Designing a minibinder against a bacterial YdhG-like protein

The surface at issue on the target, a bacterial YdhG-like domain-containing protein, is made mostly of strands and loops, with a small contribution from a helix. It mixes charged, polar and aromatic side chains.

Target sequence: MEQLILLENPKVALVFEAYPDHIRPKMLALRKLILETANELEDVQELEETLKWGEPSYIAKKGSTIRMDWKEKTPEHYALYFKCTSLLVTTFKDVFPDQFTYEGNRALIFKLEEKIPVRELKSCIKAALHYHKVKQLPSLGM

Starting minibinder, 65 residues: SSPEEVAEIRRILRAPYEQEMRATLAGYGLTPDGEDLSEAEKAIVAGHKAQLEEDVEEDLEEILQ

Co-folded model of the target and the binder:
Amino acid sequence: MEQLILLENPKVALVFEAYPDHIRPKMLALRKLILETANELEDVQELEETLKWGEPSYIAKKGSTIRMDWKEKTPEHYALYFKCTSLLVTTFKDVFPDQFTYEGNRALIFKLEEKIPVRELKSCIKAALHYHKVKQLPSLGM
Amino acid sequence: SSPEEVAEIRRILRAPYEQEMRATLAGYGLTPDGEDLSEAEKAIVAGHKAQLEEDVEEDLEEILQ
């Protein structure tokens, strides 16, 4: 069994440290789910953790970038973002029509007190992390 | 592909990202071409523009592979 190699950017830790105390655990929980999912995938050997537009971002060699964000202006929500030109969110809407709140073809939106459907979210994260291996499959192999 | 064809593909790819960027900036009360922006607002706009260009170039590389 090969262990996942996480290519860390120290500036990402500063972003997590800057979140308010009640927000930080929620953003760290999303990070944990991304790392757990990546570690479960045999075809994902490395994961880059970096900043895109100042937001924590996760990139695998055969994947599509996942970003996360929380904004002071809309403090009651936090989100995972996916590339809007990909098949990801459009597929998620078809597979999980009632499990998530969607924004356009780019985001899963979570309210602070919402119970996250972990199994379904990890399925979405999995599709993103090896997107280019599954983009030709029906429903991204989901 | 000729330089003209590549430029056209890039233009087509940019449109959905520009729409997304404008919607996001509107949430800050900003536009990508706004005037009299503070330094913080300029940084927000610049960051979004940089992200747009990265996304466009990634999509373009995928098409041209």

All structures and outcomes here come from a structure prediction model, and none has been tested experimentally. Each step makes one or more swaps in the incumbent, the best binder so far, and is judged against it.

Step 1. What does E54→W, in the binder's second helix, do?

Prediction: The swap is predicted to be neutral, and the starting design remains the incumbent. The model cannot place the binder reliably with either glutamate or tryptophan here, so there are no contacts to compare.

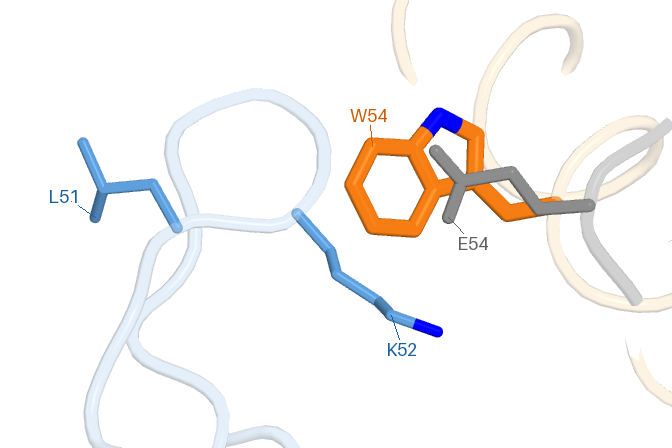
E54→W near target L51 and K52, with the old side chain gray, the new one orange and the target's residues blue. Here and below, any dashes link polar atoms that lie close in one sampled model; the text follows the consensus of the predictions, so the two can differ.

Step 2. How do Y17→W and E20→F in the first helix fare together with D59→E and E62→Q in the second?

Prediction: The variant scores below the incumbent and is dropped. It has more aromatic bulk and less negative charge, but still no dependable position on the target, so contacts cannot explain the decline.

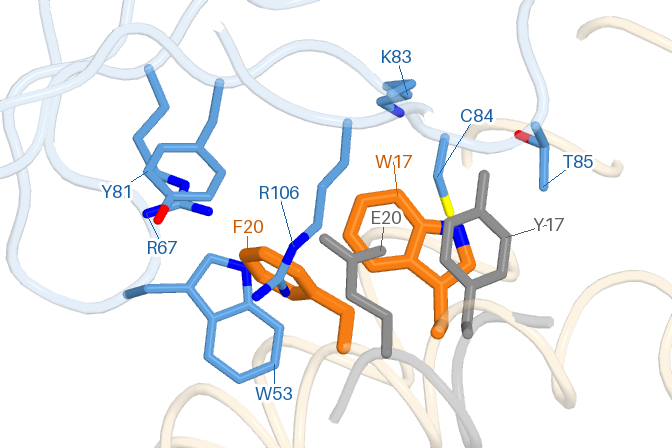
Y17→W and E20→F, with target residues including W53, R67, C84, T85 and R106.

Step 3. What follows from E20→K and Y28→F in the first helix, plus D59→K and E62→P in the second?

Prediction: This design is less likely to bind, by the model, and is set aside. Neither version docks convincingly. The charge reversals or the proline within a helix could be responsible, but their effects cannot be separated.

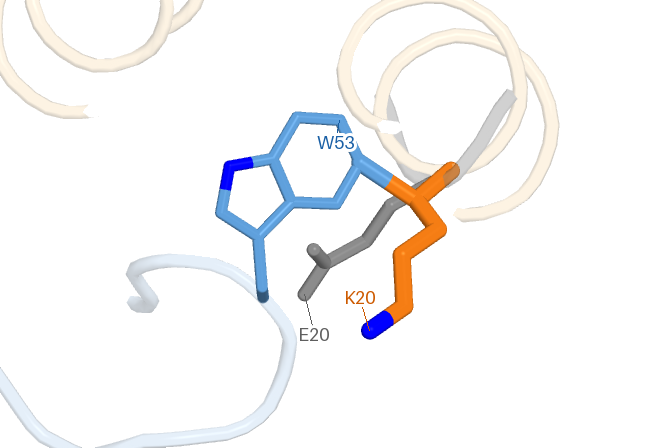
E20→K near target W53, with the old binder laid onto the new pose.

Step 4. What about Y17→S, T24→S and G27→A in the first helix, with D59→L in the second?

Prediction: The set is predicted to be deleterious, so the starting design stays. Placement remains uncertain, and no single swap can be blamed.

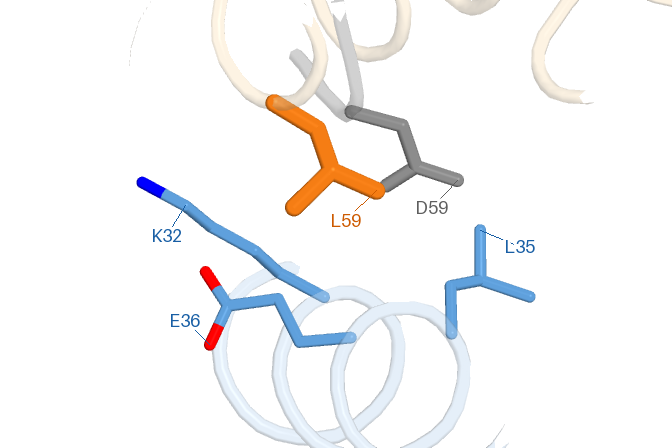
D59→L near target K32, L35 and E36, with the old binder laid onto the new pose.

Step 5. What is the effect of L52→A, in the second helix?

Prediction: Predicted binding is far stronger, and this variant becomes the incumbent. The binder now takes a definite position, in which its A52 just grazes W53, a tryptophan in a target loop. So light a contact suggests that the gain comes from making room: leucine may obstruct the tryptophan's approach, whereas alanine's methyl group admits it.

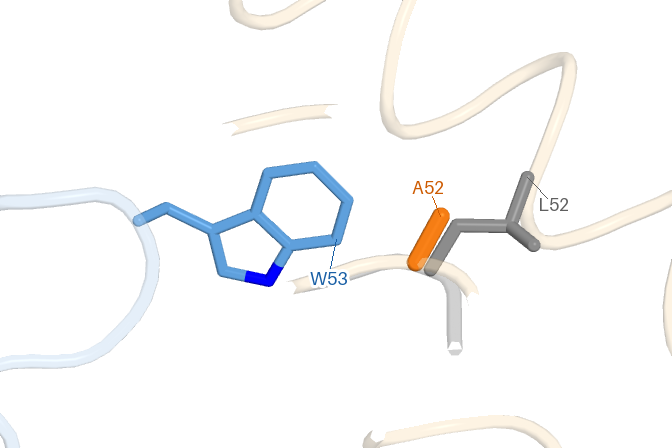
L52→A beside target W53.

Step 6. With A52 in place, how does E54→D fare?

Prediction: It scores far below the incumbent and is discarded. Binder E54 forms a salt bridge with K52 on a target strand, while with aspartate the model no longer settles on a binding mode. The charge is the same but the side chain is one carbon shorter, so reach probably matters. Step 1 is no contradiction, since that design had no established interface to lose.

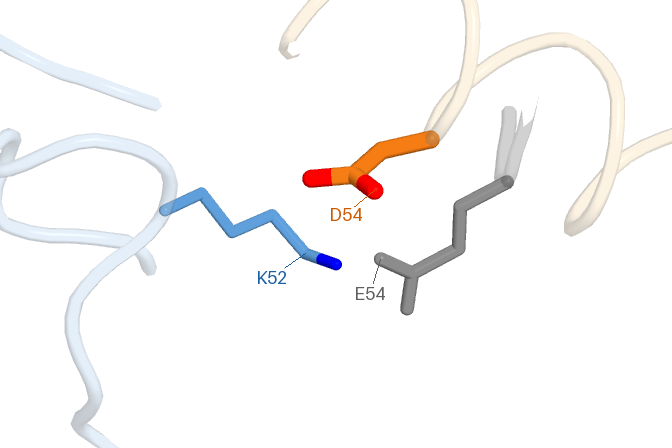
E54→D beside target K52.

Step 7. What does E20→D do in the first helix?

Prediction: The variant is predicted to bind far more weakly, so E20 stays. This glutamate lies against target W53 and forms salt bridges with target R67 and R106. Aspartate keeps the R106 bridge and touches target C84, but loses R67 and W53. Binder M21, T24 and H48 also leave the tryptophan, although binder A50 meets it. Glutamate's length seems to hold the surrounding interface in register.

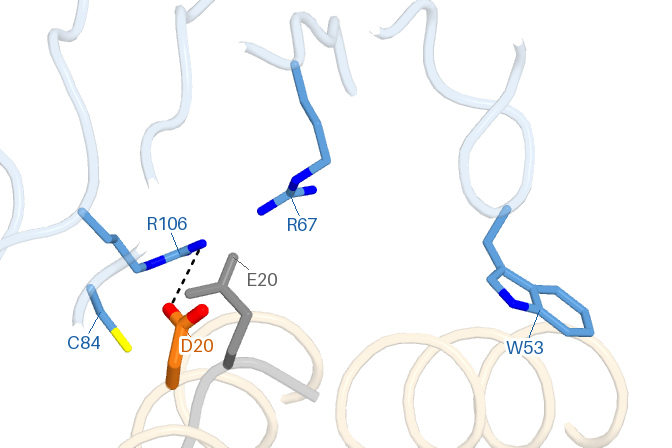
E20→D among target W53, R67, C84 and R106.

Step 8. How does the design respond to R14→Y, also in the first helix?

Prediction: By the model it is far less likely to bind, and the swap is dropped. Binder R14 has no lasting contact with the target, yet tyrosine leaves the docking uncertain. The contacts do not explain this.

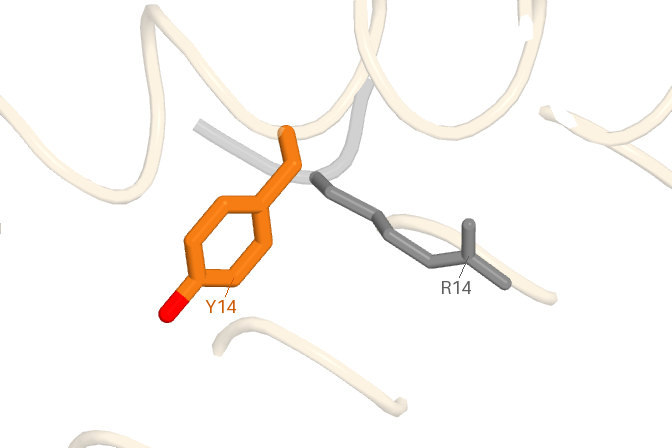
R14→Y, with no target residue close enough to be drawn.

Step 9. What comes of A23→L, in the first helix?

Prediction: The swap is predicted to be beneficial and joins A52 in the incumbent. Alanine only brushes target R106, whereas leucine rests against it. Arginine has a hydrocarbon stem beneath its charged tip, and the longer nonpolar side chain plausibly covers some of it.

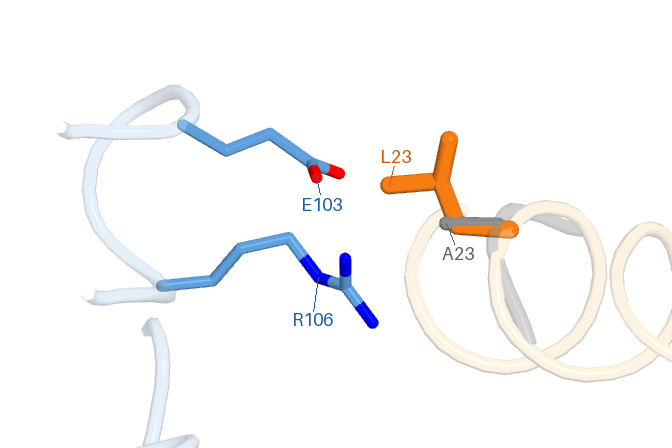
A23→L near target E103 and R106.

Step 10. And T24→V, one position along?

Prediction: Predicted binding is about the same, so the incumbent keeps T24. Both side chains sit against target W53. Valine has nearly threonine's shape, with a methyl in place of the hydroxyl, which suggests that the hydroxyl contributes little.

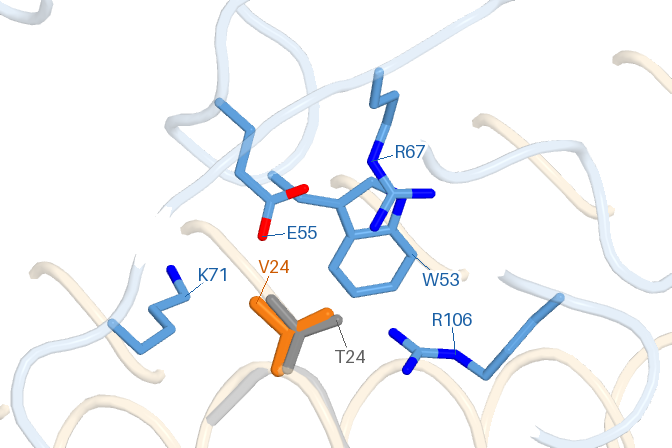
T24→V with target W53, E55, R67, K71 and R106.

Step 11. What does T24→Y do at the same position?

Prediction: Predicted binding is far weaker, and the swap is rejected. Tyrosine lies against target K71 instead of W53, and the binder shifts. Binder E20 picks up target C84 but loses W53 and its salt bridge to R67, while binder M21 also comes off W53. A space that accepts threonine or valine appears too small for an aromatic ring.

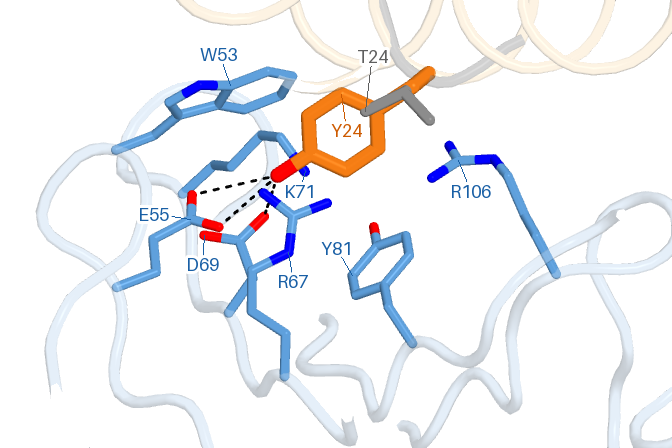
T24→Y with target residues including W53, R67 and K71, the old binder laid onto the new pose.

Step 12. How does H48→N, in the second helix, compare?

Prediction: It scores about level with the incumbent and is not adopted. Asparagine contacts target W53 as histidine does, so a ring seems unnecessary at this position.

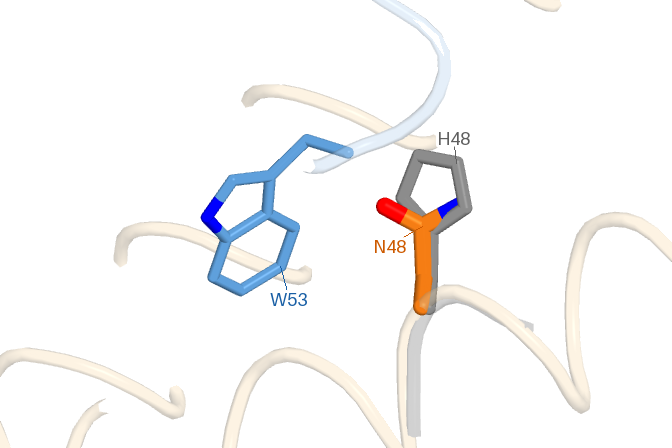
H48→N beside target W53.

Step 13. What happens with E20→D and Y28→G in the first helix, plus A52→L and E58→D in the second?

Prediction: The combination is predicted to be strongly deleterious, and the incumbent stands. Binder D20 holds target R106 but gives up R67 and W53. Binder Y28 had rested on target K71, whereas glycine makes a backbone hydrogen bond to target K73. Binder L52 lacks alanine's contact with W53, and binder D58 keeps a salt bridge to target K83 while losing the one to K52. Hydrogen bonds from binder Q51 and D55 to the tryptophan also disappear. Steps 5 and 7 cast suspicion on L52 and D20, but this step cannot apportion the damage.

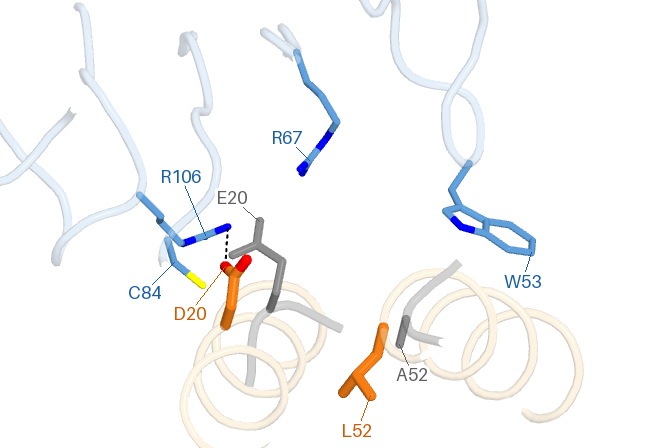
E20→D and A52→L with target W53, R67, C84 and R106.

Step 14. What is the result of Y17→D, in the first helix?

Prediction: The variant scores far below the incumbent, so Y17 is retained. Tyrosine lies across C84 and T85 in a target loop and hydrogen bonds to T85. With aspartate, no reliable complex emerges. A short, charged side chain presumably cannot replace the ring's broad surface, even near several positive target residues.

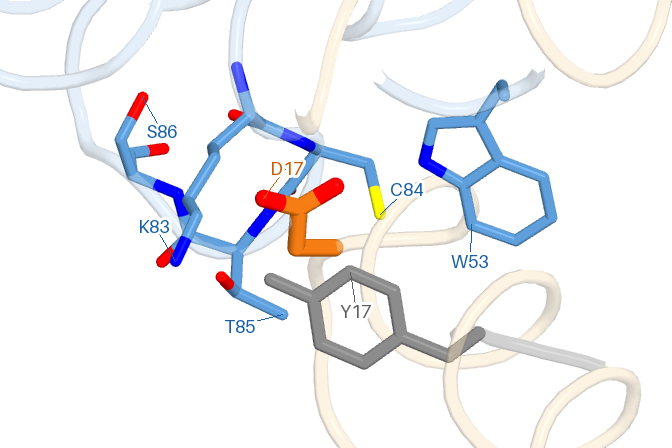
Y17→D with target residues including K83, C84 and T85, the variant laid onto the earlier design's pose.

Step 15. How do M21→L and T24→V in the first helix fare alongside E39→P and H48→N in the second?

Prediction: This design is predicted to bind more tightly, and all four swaps enter the incumbent. Binder positions 21, 24 and 48 touch target W53 before and after, and binder D55 now presses against it too. Position 39 makes no persistent target contact either way. T24→V and H48→N were each neutral alone, so the gain may come from M21→L, E39→P or the combination. A closer fit around the tryptophan and a proline that steadies the start of the helix are both possible, but neither is isolated.

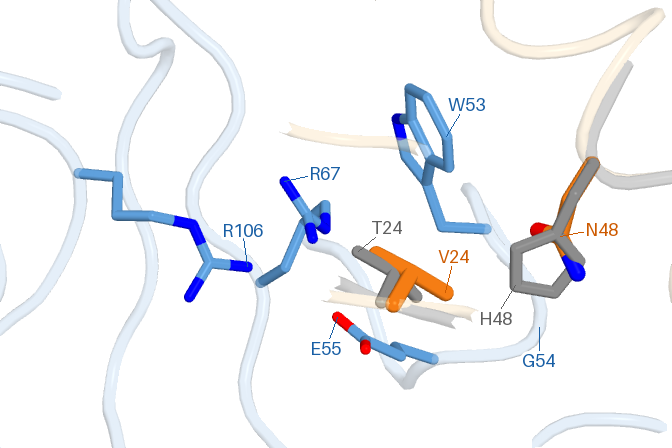
T24→V and H48→N with target W53, G54, E55, R67 and R106.

Step 16. What does D55→M do in the second helix?

Prediction: The swap is predicted to be neutral, and D55 stays. Aspartate both touches target W53 and hydrogen bonds to it. Methionine gives up the hydrogen bond but lies against W53 and target K83, while binder E62 gains a salt bridge to K83. The gains may roughly offset the loss.

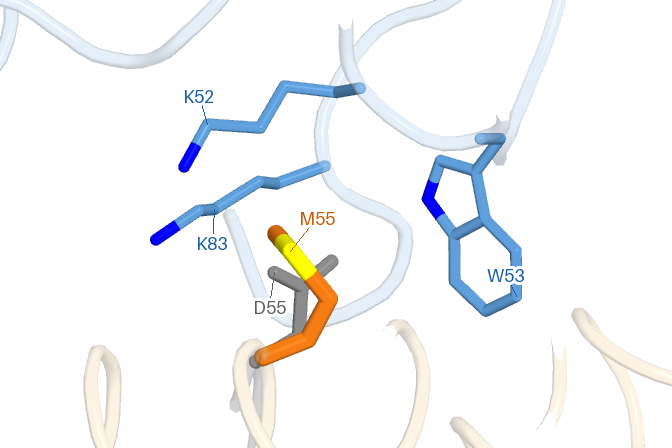
D55→M among target K52, W53 and K83.

Step 17. How does Y17→Q fare?

Prediction: The model finds binding far less likely, and the swap is discarded. Tyrosine's contacts with target C84 and T85 give way to an uncertain placement of the whole binder. Glutamine is uncharged and can hydrogen bond, so this step and step 14 together suggest that the missing ring is the main problem.

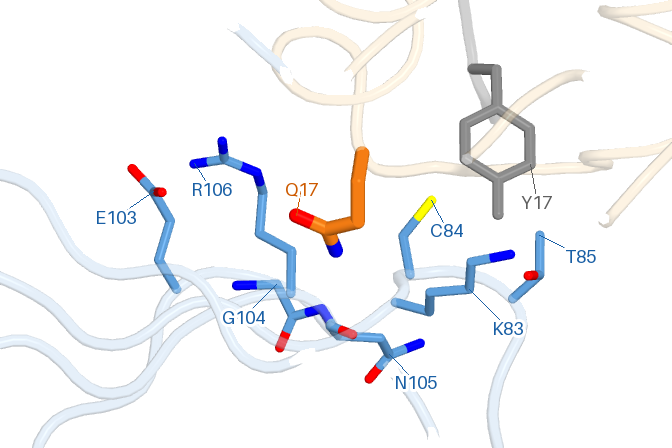
Y17→Q with target residues including C84, T85 and R106, the variant laid onto the earlier design's pose.

Step 18. What follows from G27→W, in the first helix?

Prediction: The variant is predicted to bind far more weakly, so G27 remains. Glycine only skims target loop residues K71 and K73. Tryptophan makes fuller contact with both, but binder D55 stops packing against target W53. Bulk at this edge may disturb the fit at the centre, though the contact changes only partly explain so large a drop.

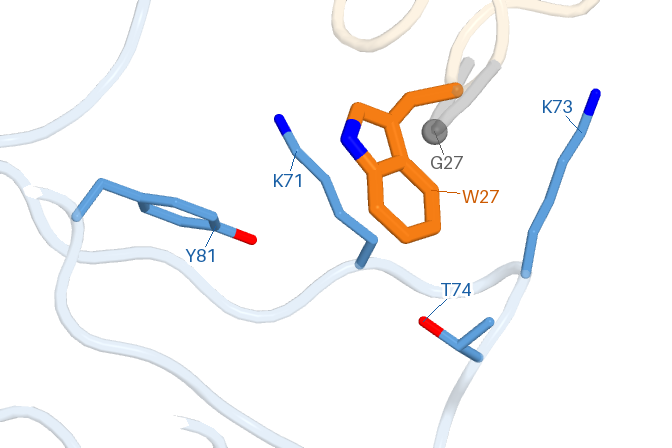
G27→W near target K71, K73, T74 and Y81.

The best design overall is the incumbent from step 15, carrying M21→L, A23→L, T24→V, E39→P, H48→N and L52→A. It scores far above the starting design, and the model is confident of its interface.

Final sequence: SSPEEVAEIRRILRAPYEQELRLVLAGYGLTPDGEDLSPAEKAIVAGNKAQAEEDVEEDLEEILQ

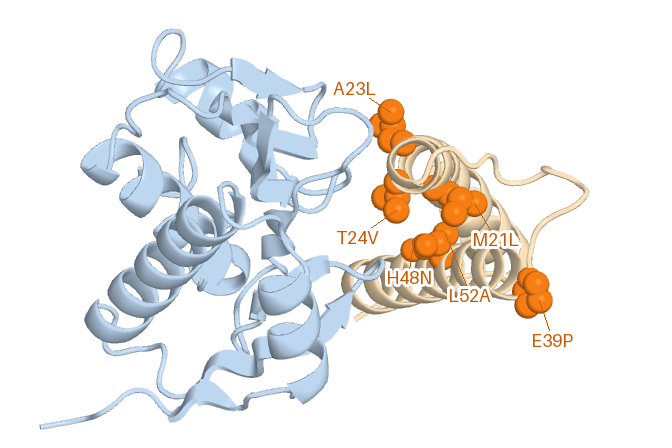
The whole final complex, with the target pale blue, the binder pale orange and the side chains that differ from the start as orange spheres.

The predictions favor a binder that surrounds target W53 without crowding it. Binder E20, L21, V24, N48, Q51, A52 and D55 all contact this tryptophan, and Q51 hydrogen bonds to its backbone. Position 52 appears to need a small side chain, and position 24 a compact one such as valine or threonine. Position 48 accepts histidine or asparagine, and position 55 aspartate or methionine.

Around that centre, the model favors binder Y17 against target C84 and T85, binder L23 against target R106, and acids long enough to reach the target's positive charges. Binder E20 pairs with target R67 and R106, and binder E54 with target K52. Binder E58 and D59 pair with target K83, and binder E62 engages target H132 and K135, although these binder positions are never varied alone.

The changes to avoid, by these predictions, are shortening binder E20 or E54 to aspartate, trading the Y17 ring for a smaller polar group, returning leucine to position 52, and placing large aromatics at 24 or 27. Tyrosine in place of binder R14 is also disfavored, even though that arginine has no lasting contact with the target.